The target is a PA2169 family four-helix-bundle protein from Verrucomicrobiaceae. The sequence used here may be just one domain of it.

Target sequence: MATTSPTSDAAQLQEVLTRYVDSRDGYLQASKLVPQEALARNFASIAERRDLIAAKMANLIEDQGFRPDEDGSPEASVHRWWLRVRDKMTDQEADAILAECVRGETELVRTLNAALDKPELLPEHRQLIEDMIAEVTLAVRAFDSAIGDLEPERPSA

The site lies mainly along two helical stretches of the target, from A38 to I53 and from Q127 to A146, and continues into a loop that runs out to E153. It mixes alanines and larger hydrophobic residues with polar and charged ones.

The starting binder was an 86-residue minibinder: SDAELLRIYILYFLKLFSQFGAEYGRIYPDDFNTLLDLYDLAKKTDDEEERKEYLEKFEEKFVEVVEKINDPEADEIVEELKEKVS

Backbone model:
């Protein structure tokens, strides 16, 4: 009987790591491009947080005796929804930018939940991913709650 | 004017969230979820008195969260909010 997977836990941690590196890179790039200062600061803070969590995932993979792949997805293999955010920045519409962020964070939550569905995930790693879901779900809620309320009032000429 | 007031509250929520909301272990998700619950209730209601009560509770909770953060930049955010909505 073949082993079920020598690294099902580590494989899930690696999937999460890759998604967090992609998220970090996307938010960092977006933070440099958005014209709204509040969004730029928020994106930079999220990028820093994603980087810290990616490093934690890498350490957990190493603790199991495996070598983490800390590169993001190849450019051609796109979960780079941030390109759509970049396009919305040229229109300077906060609602459209927030909607793209909601979509991207929702996809991240789906990835995290998929990891929780794997029964081989170790209990301490399960708890960590549950905490990460709570954080990302809050980001989804925050951006979603702000849609419709941040549109700049057009000044009279 | 009610739309502009709500805009101010969510803008200041986003300022606080952008700097502090992503910190694991310092800020509990329940606190930020409570703020968003109160905001959403204020946004949803047609009753001016009910909206005022929710926004008062929002501001009280916002101060509580800022006290937990214990950071001068968070203090500035809440002081700016109070000025804008007074």
């Amino acid at each position: 009987m073949a082993t079920t997977s020598p690294t099902s836990d580590a494989a899930q941690l690696q999937e999460v790591l890759t998604r967090y590196v992609d998220s970090r890179d996307g938010y960092l790039q977006a933070s440099k491009l958005v014209p709204q200062e509040a969004l730029a600061r928020n994106f930079a803070s999220i990028a820093e947080r994603r980087d810290l969590i990616a490093a934690k995932m890498a350490n957990l993979i190493e603790d199991q005796g495996f070598r983490p792949d800390e590169d993001g997805s190849p450019e051609a293999s796109v979960h780079r929804w941030w390109l759509r955010v970049r396009d919305k920045m040229t229109d300077q519409e906060a609602d459209a930018i927030l909607a793209e962020c909601v979509r991207g964070e929702t996809e991240l939550v789906r990835t995290l939940n998929a990891a929780l569905d794997k029964p081989e995930l170790l209990p301490e790693h399960r708890q960590l991913i549950e905490d990460m879901i709570a954080e990302v779900t809050l980001a989804v809620r925050a951006f979603d709650s702000a849609i419709g309320d941040l549109e700049p009032e057009r000044p009279s000429a | 004017s009610d739309a502009e007031l709500l805009r101010i509250y969510i803008l200041y929520f986003l300022k606080l969230f952008s700097q502090f909301g992503a910190e694991y272990g310092r800020i509990y998700p329940d606190d930020f979820n409570t703020l968003l619950d109160l905001y959403d209730l204020a946004k949803k209601t047609d009753d001016e008195e009910e909206r005022k009560e929710y926004l008062e509770k929002f501001e009280e909770k916002f101060v509580e969260v800022v006290e937990k953060i214990n950071d001068p930049e968070a203090d500035e955010i809440v002081e700016e909010l109070k000025e804008k909505v007074s």

All the structures and binding effects described here are computed estimates, which only experiments could confirm.

The starting binder rested its first helix on the site. Its I10, L11, F13, L14, F17, F32 and L36 covered a hydrophobic strip made of target L138, A139, A142, A146 and L150. Alongside, binder N33, D37 and D40 gathered around target R141, while binder Y39 and K43 reached target D149. At each step, a script chose one or more mutations and applied them to the running best.

Step 1 changed the binder from S to N at position 18, Y to Q at position 24 and L to D at position 36: a large predicted regression from the running best. Binder L36 had lain against target R141 and A142, and binder S18 against target N42, while binder Y24 had no consistent partner. The variant could not be placed reliably, so its contacts are unknown. Putting a charge where a leucine had been packed is a plausible cause, although the three mutations were not tested apart.

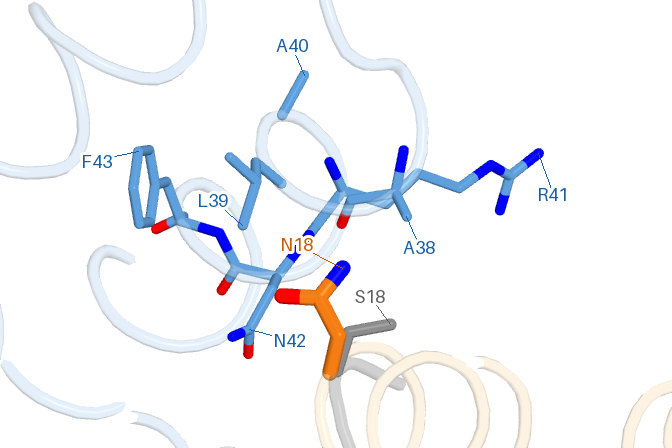
S to N at position 18, overlaid on the earlier pose near target A38, R41 and N42, with the old side chain in gray, the new one in orange and target residues in blue. Dashes in these pictures mark polar contacts in a single prediction; a bond that most other predictions lack is treated as absent in the text.

According to the predictions for step 2, I to Q at position 10, F to M at position 17 and D to A at position 37 appeared to compromise binding severely. Binder I10 had touched target A146, binder F17 had covered target L138 and A139, and binder D37 had formed a salt bridge with target R141. No dependable arrangement emerged for the variant. Disturbing two hydrophobic contacts and a charge pair at once was perhaps too much.

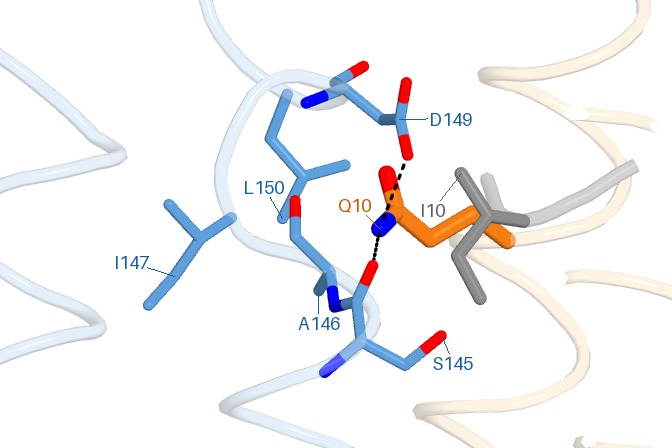
I to Q at position 10, beside target S145, A146 and L150.

In the step 3 variant, with L to V at position 14, F to M at position 17 and A to Y at position 22, predicted recognition of the target was far poorer. Binder L14 had reached target A142 and L150, binder F17 had sat on the same hydrophobic strip, and binder A22 had met target R49. With the variant's placement uncertain, any explanation is tentative. Valine is shorter than leucine and less comfortable in a helix, methionine lacks a flat ring, and tyrosine needs much more room than alanine.

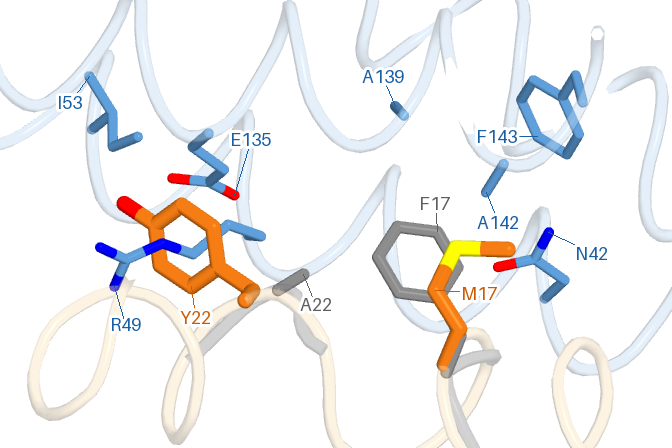
A to Y at position 22 and F to M at position 17, overlaid on the earlier pose near target R49, I53, E135 and A139.

Step 4 tried D to N at position 40 on the binder: predicted binding went up against the running best. The aspartate had made a salt bridge with target R141 and a hydrogen bond with target S145. Asparagine, similar in shape but neutral, kept only the hydrogen bond, and binder A22 also lost touch with target R49. These contacts do not explain the gain. One possibility is that binder D37 already supplied a charge partner for target R141, making a second acid nearby costly to pull out of water. N40 was carried forward.

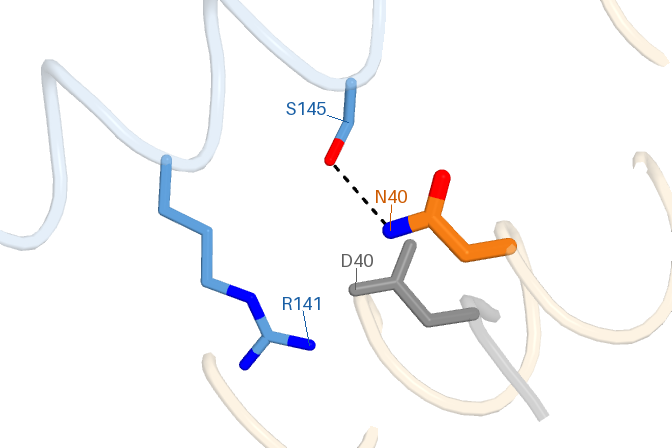
D to N at position 40, with target R141 and S145.

The step 5 variant, K to Q at position 15, was predicted to bind about as well as the running best. The lysine had made no lasting contact, and the glutamine only grazed target A38, R41 and N42, as might be expected at the rim of an interface. Binder Y39 stopped packing against target S145, with no evident cost. K15 stayed.

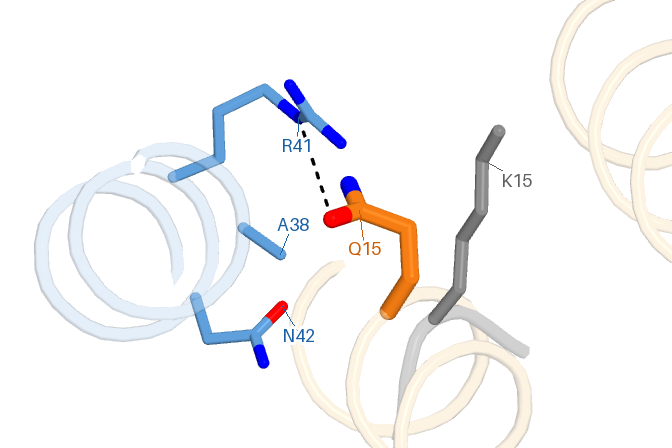
K to Q at position 15, near target A38, R41 and N42.

Step 6 brought S to P at position 1 and L to Y at position 36: a steep computed regression from the running best. Binder S1 had hydrogen-bonded to target E153, and binder L36 had fitted against target R141 and A142. The variant had no trustworthy position on the target. Both replacements for L36, one charged and one bulky, had now accompanied large setbacks. That suggests the spot suits a medium-sized hydrophobic side chain, though neither mutation came alone.

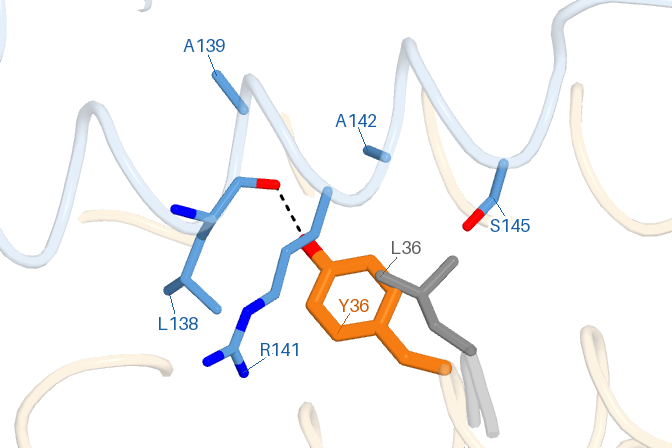
L to Y at position 36, among target L138, R141, A142 and S145.

By the calculations in step 7, Y to A at position 12, F to Y at position 17 and S to A at position 18 appeared to boost binding greatly. Binder Y17 kept the phenylalanine's contacts with target L138 and A139 and added target I46 and E135. It also formed hydrogen bonds to target R50 and to both the side chain and backbone of target E135. Binder A18 kept the serine's contact with target N42 and added target I46, while position 12 had no regular partner before or after. Binder Q19 gained a backbone hydrogen bond with target R49, and binder A22 settled against that arginine again.

Tyrosine seems well matched to this spot, offering a ring to the hydrophobic residues and a hydroxyl to their polar neighbors. Alanine, which favors helices, may have helped too. All three mutations joined the running best.

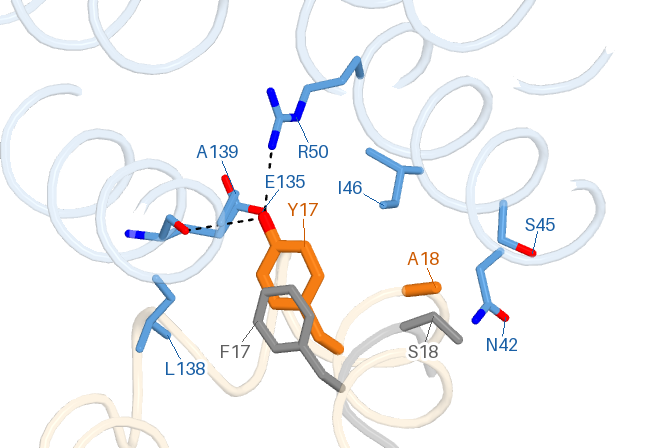
F to Y at position 17 and S to A at position 18, with target N42, I46, R50, E135, L138 and A139.

In the step 8 variant, with R to K at position 7 and Y to F at position 17, modelled recognition was much poorer. Without the hydroxyl, binder residue 17 lost its hydrogen bonds and touched only target L138 and A139. Binder R7 had spanned target D149, L150 and P152, whereas lysine reached just L150. The hydrogen bond from binder S1 to target E153 also went. Both mutations thinned the interface, so either could have contributed.

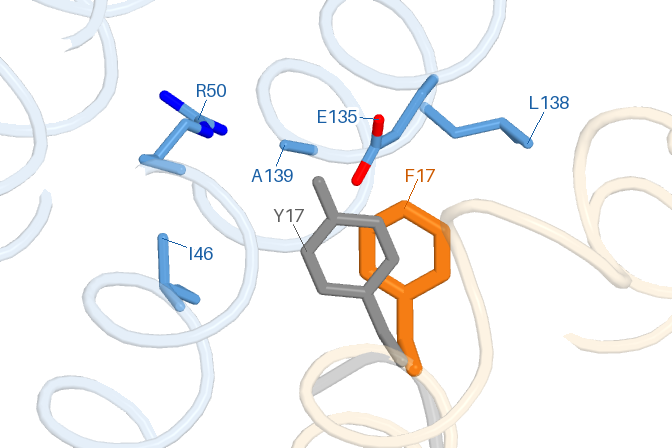
Y to F at position 17, with target I46, R50, E135, L138 and A139.

Step 9 put L to F at position 11, L to Y at position 14 and A to W at position 18 on the binder: predicted binding fell sharply against the running best. Binder F11 kept target L150 and added D149. Binder Y14 traded target A142, F143 and L150 for contact with A146 and a hydrogen bond to its backbone. Binder W18 kept target N42 but left I46 for A38 and L39.

Elsewhere, binder Y17 picked up target A142, but binder A3, R7 and I10 lost contacts, and binder R26 came near the like-charged target R49. The larger rings probably crowded helices that had fitted closely.

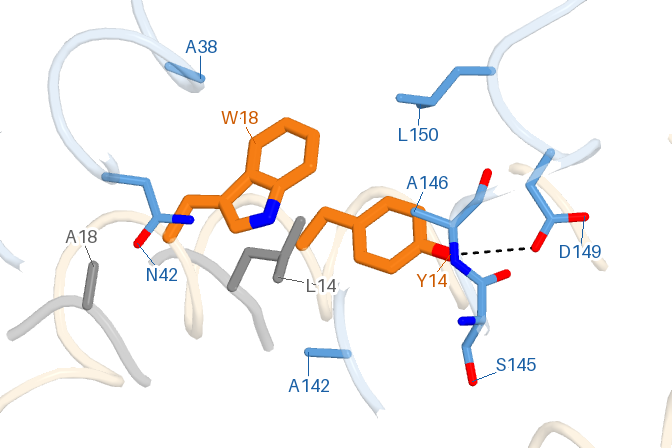
L to Y at position 14 and A to W at position 18, with target A38, N42, A142, A146 and L150.

The step 10 variant, A to E at position 3, was predicted to bind less well than the running best. The alanine had rested against target E153, whereas the glutamate found no stable contact. Repulsion between the two acids is a likely reason. Binder S1 also lost its hydrogen bond to target E153, and farther along, binder L14 and Y17 parted from target F143 and I46, respectively.

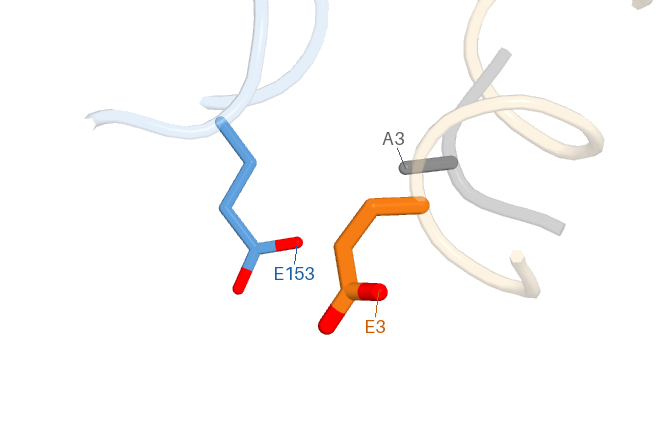
A to E at position 3, with target E153.

Step 11 combined Y to R at position 17 with K to E at position 43: a large predicted regression from the running best. Arginine took away the aromatic ring and brought a positive charge to a position that had bonded with target R50. Binder K43 had formed a salt bridge with target D149 and hydrogen bonds to the backbone of target S145 and I147, roles that glutamate is poorly equipped to fill. The variant could not be positioned with confidence, so charge repulsion at either spot remains an inference.

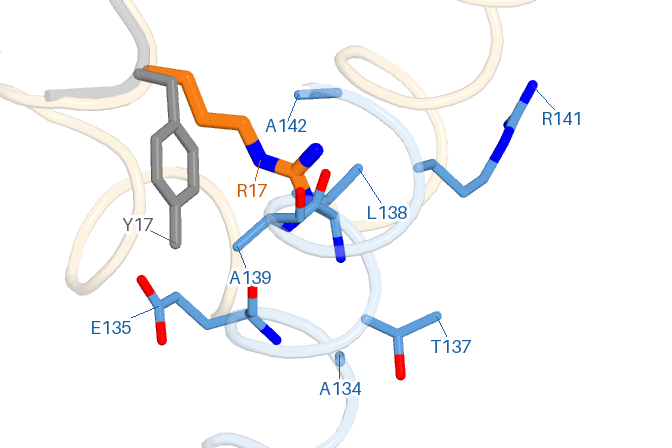
Y to R at position 17, overlaid on the earlier pose near target E135, L138, A139 and R141.

In the computation for step 12, Y to F at position 17 and E to K at position 56 appeared to compromise binding. Binder position 56, on the second helix, had no persistent target contact with either residue. Binder F17 again held only target L138 and A139, giving up I46, R50 and E135, and binder Q19 lost its backbone hydrogen bond with target R49. This points toward the tyrosine hydroxyl being valuable, although the charge reversal could have had an indirect effect.

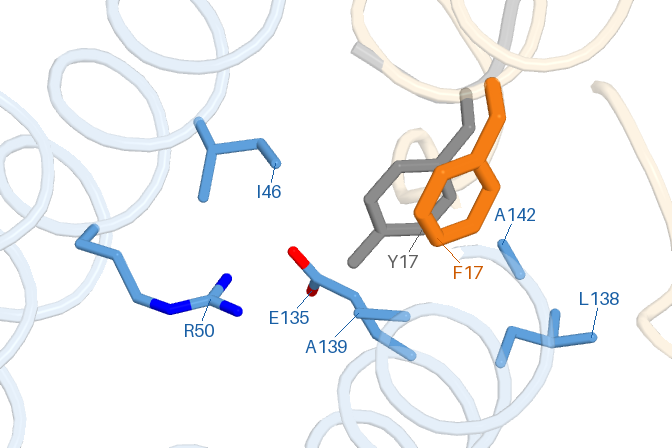
Y to F at position 17, among target I46, R50, E135, L138, A139 and A142.

In the step 13 variant, with G to A at position 25 and P to K at position 29, predicted recognition was better. Binder G25 had only brushed target L138, while A25 packed against target A134 and E135. Binder P29 had skimmed target A134 and L138, and K29 made no sustained contact. Binder L11, F13 and R26 gained contacts with target A38, L138 and E130, respectively. Binder Y17 lost its hydrogen bond to the target E135 side chain, and binder A22 left target R49.

Glycine and proline both tend to disrupt helices, so a steadier helix may have mattered alongside the new methyl group. Both mutations were carried forward.

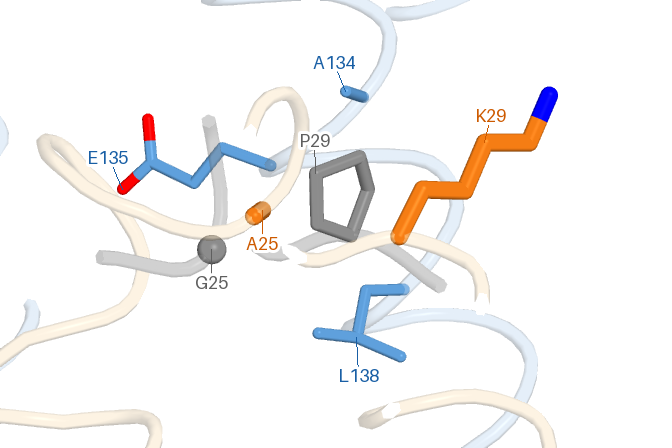
G to A at position 25 and P to K at position 29, with target A134, E135 and L138.

Step 14 tried L to K at position 14, G to L at position 21 and R to D at position 26 on the binder: computed binding dropped far below the running best. Binder R26 had formed salt bridges with target E130 and D131, hydrogen-bonded to Q127 and leaned on A134. Aspartate lost all of this and only just reached target R49. Binder residue 14 exchanged its packing against target F143 for a hydrogen bond to N42. Binder G21 had sat lightly by target E135, whereas L21 pressed against target S45, I46 and R49.

The whole binder shifted, making and breaking other contacts. An acid facing acids, a charge in the hydrophobic strip and extra bulk could each have pushed it aside.

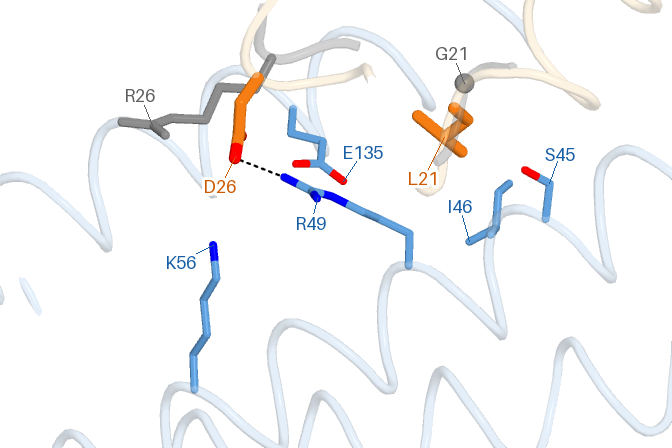
R to D at position 26 and G to L at position 21, with the old binder overlaid on the new pose near target S45, I46, R49 and E135.

The step 15 variant, N to V at position 33, was predicted to bind about as well as the running best. The asparagine had hydrogen-bonded with target R141, and valine packed against the same residue instead. Arginine has a hydrocarbon stem as well as a charged tip, which may let one kind of contact stand in for the other. N33 stayed.

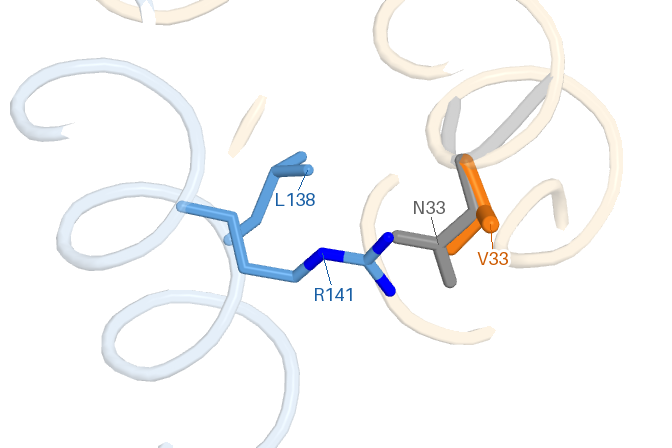
N to V at position 33, with target L138 and R141.

The overall best was the design from step 13, with a confidently modelled interface and far better predicted binding than the start. It carried Y to A at position 12, F to Y at position 17, S to A at position 18, G to A at position 25, P to K at position 29 and D to N at position 40.

Final sequence: SDAELLRIYILAFLKLYAQFGAEYARIYKDDFNTLLDLYNLAKKTDDEEERKEYLEKFEEKFVEVVEKINDPEADEIVEELKEKVS

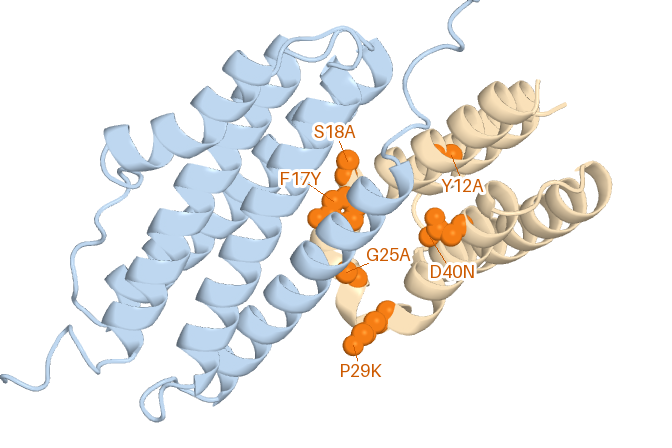
The final complex, with the target in pale blue, the binder in pale orange and the side chains that differ from the start as orange spheres.

For this target, the predictions favor a long helix with a close-fitting hydrophobic face, built from binder I10, L11, F13, L14, F32 and L36. They favor tyrosine at position 17, where it can cover target I46, L138 and A139 while bonding to R50 and the backbone of E135. Alanines suited positions 3, 18 and 25, and replacing the helix's G25 and P29 together helped.

Around that face, the favored design pairs binder R26 with target E130 and D131, binder D37 with target R141, and binder Y39 and K43 with target D149. Neutral asparagine was preferred to aspartate at position 40, beside target S145, while positions 15 and 33 tolerated the replacements tried.

The predictions argue against an acid at binder position 3. With less certainty, because these mutations came in groups, they also argue against acids at 26 and 43, charges at 14, 17 and 36, loss of the hydroxyl at 17, and bulkier side chains at 11, 14, 18, 21 and 36.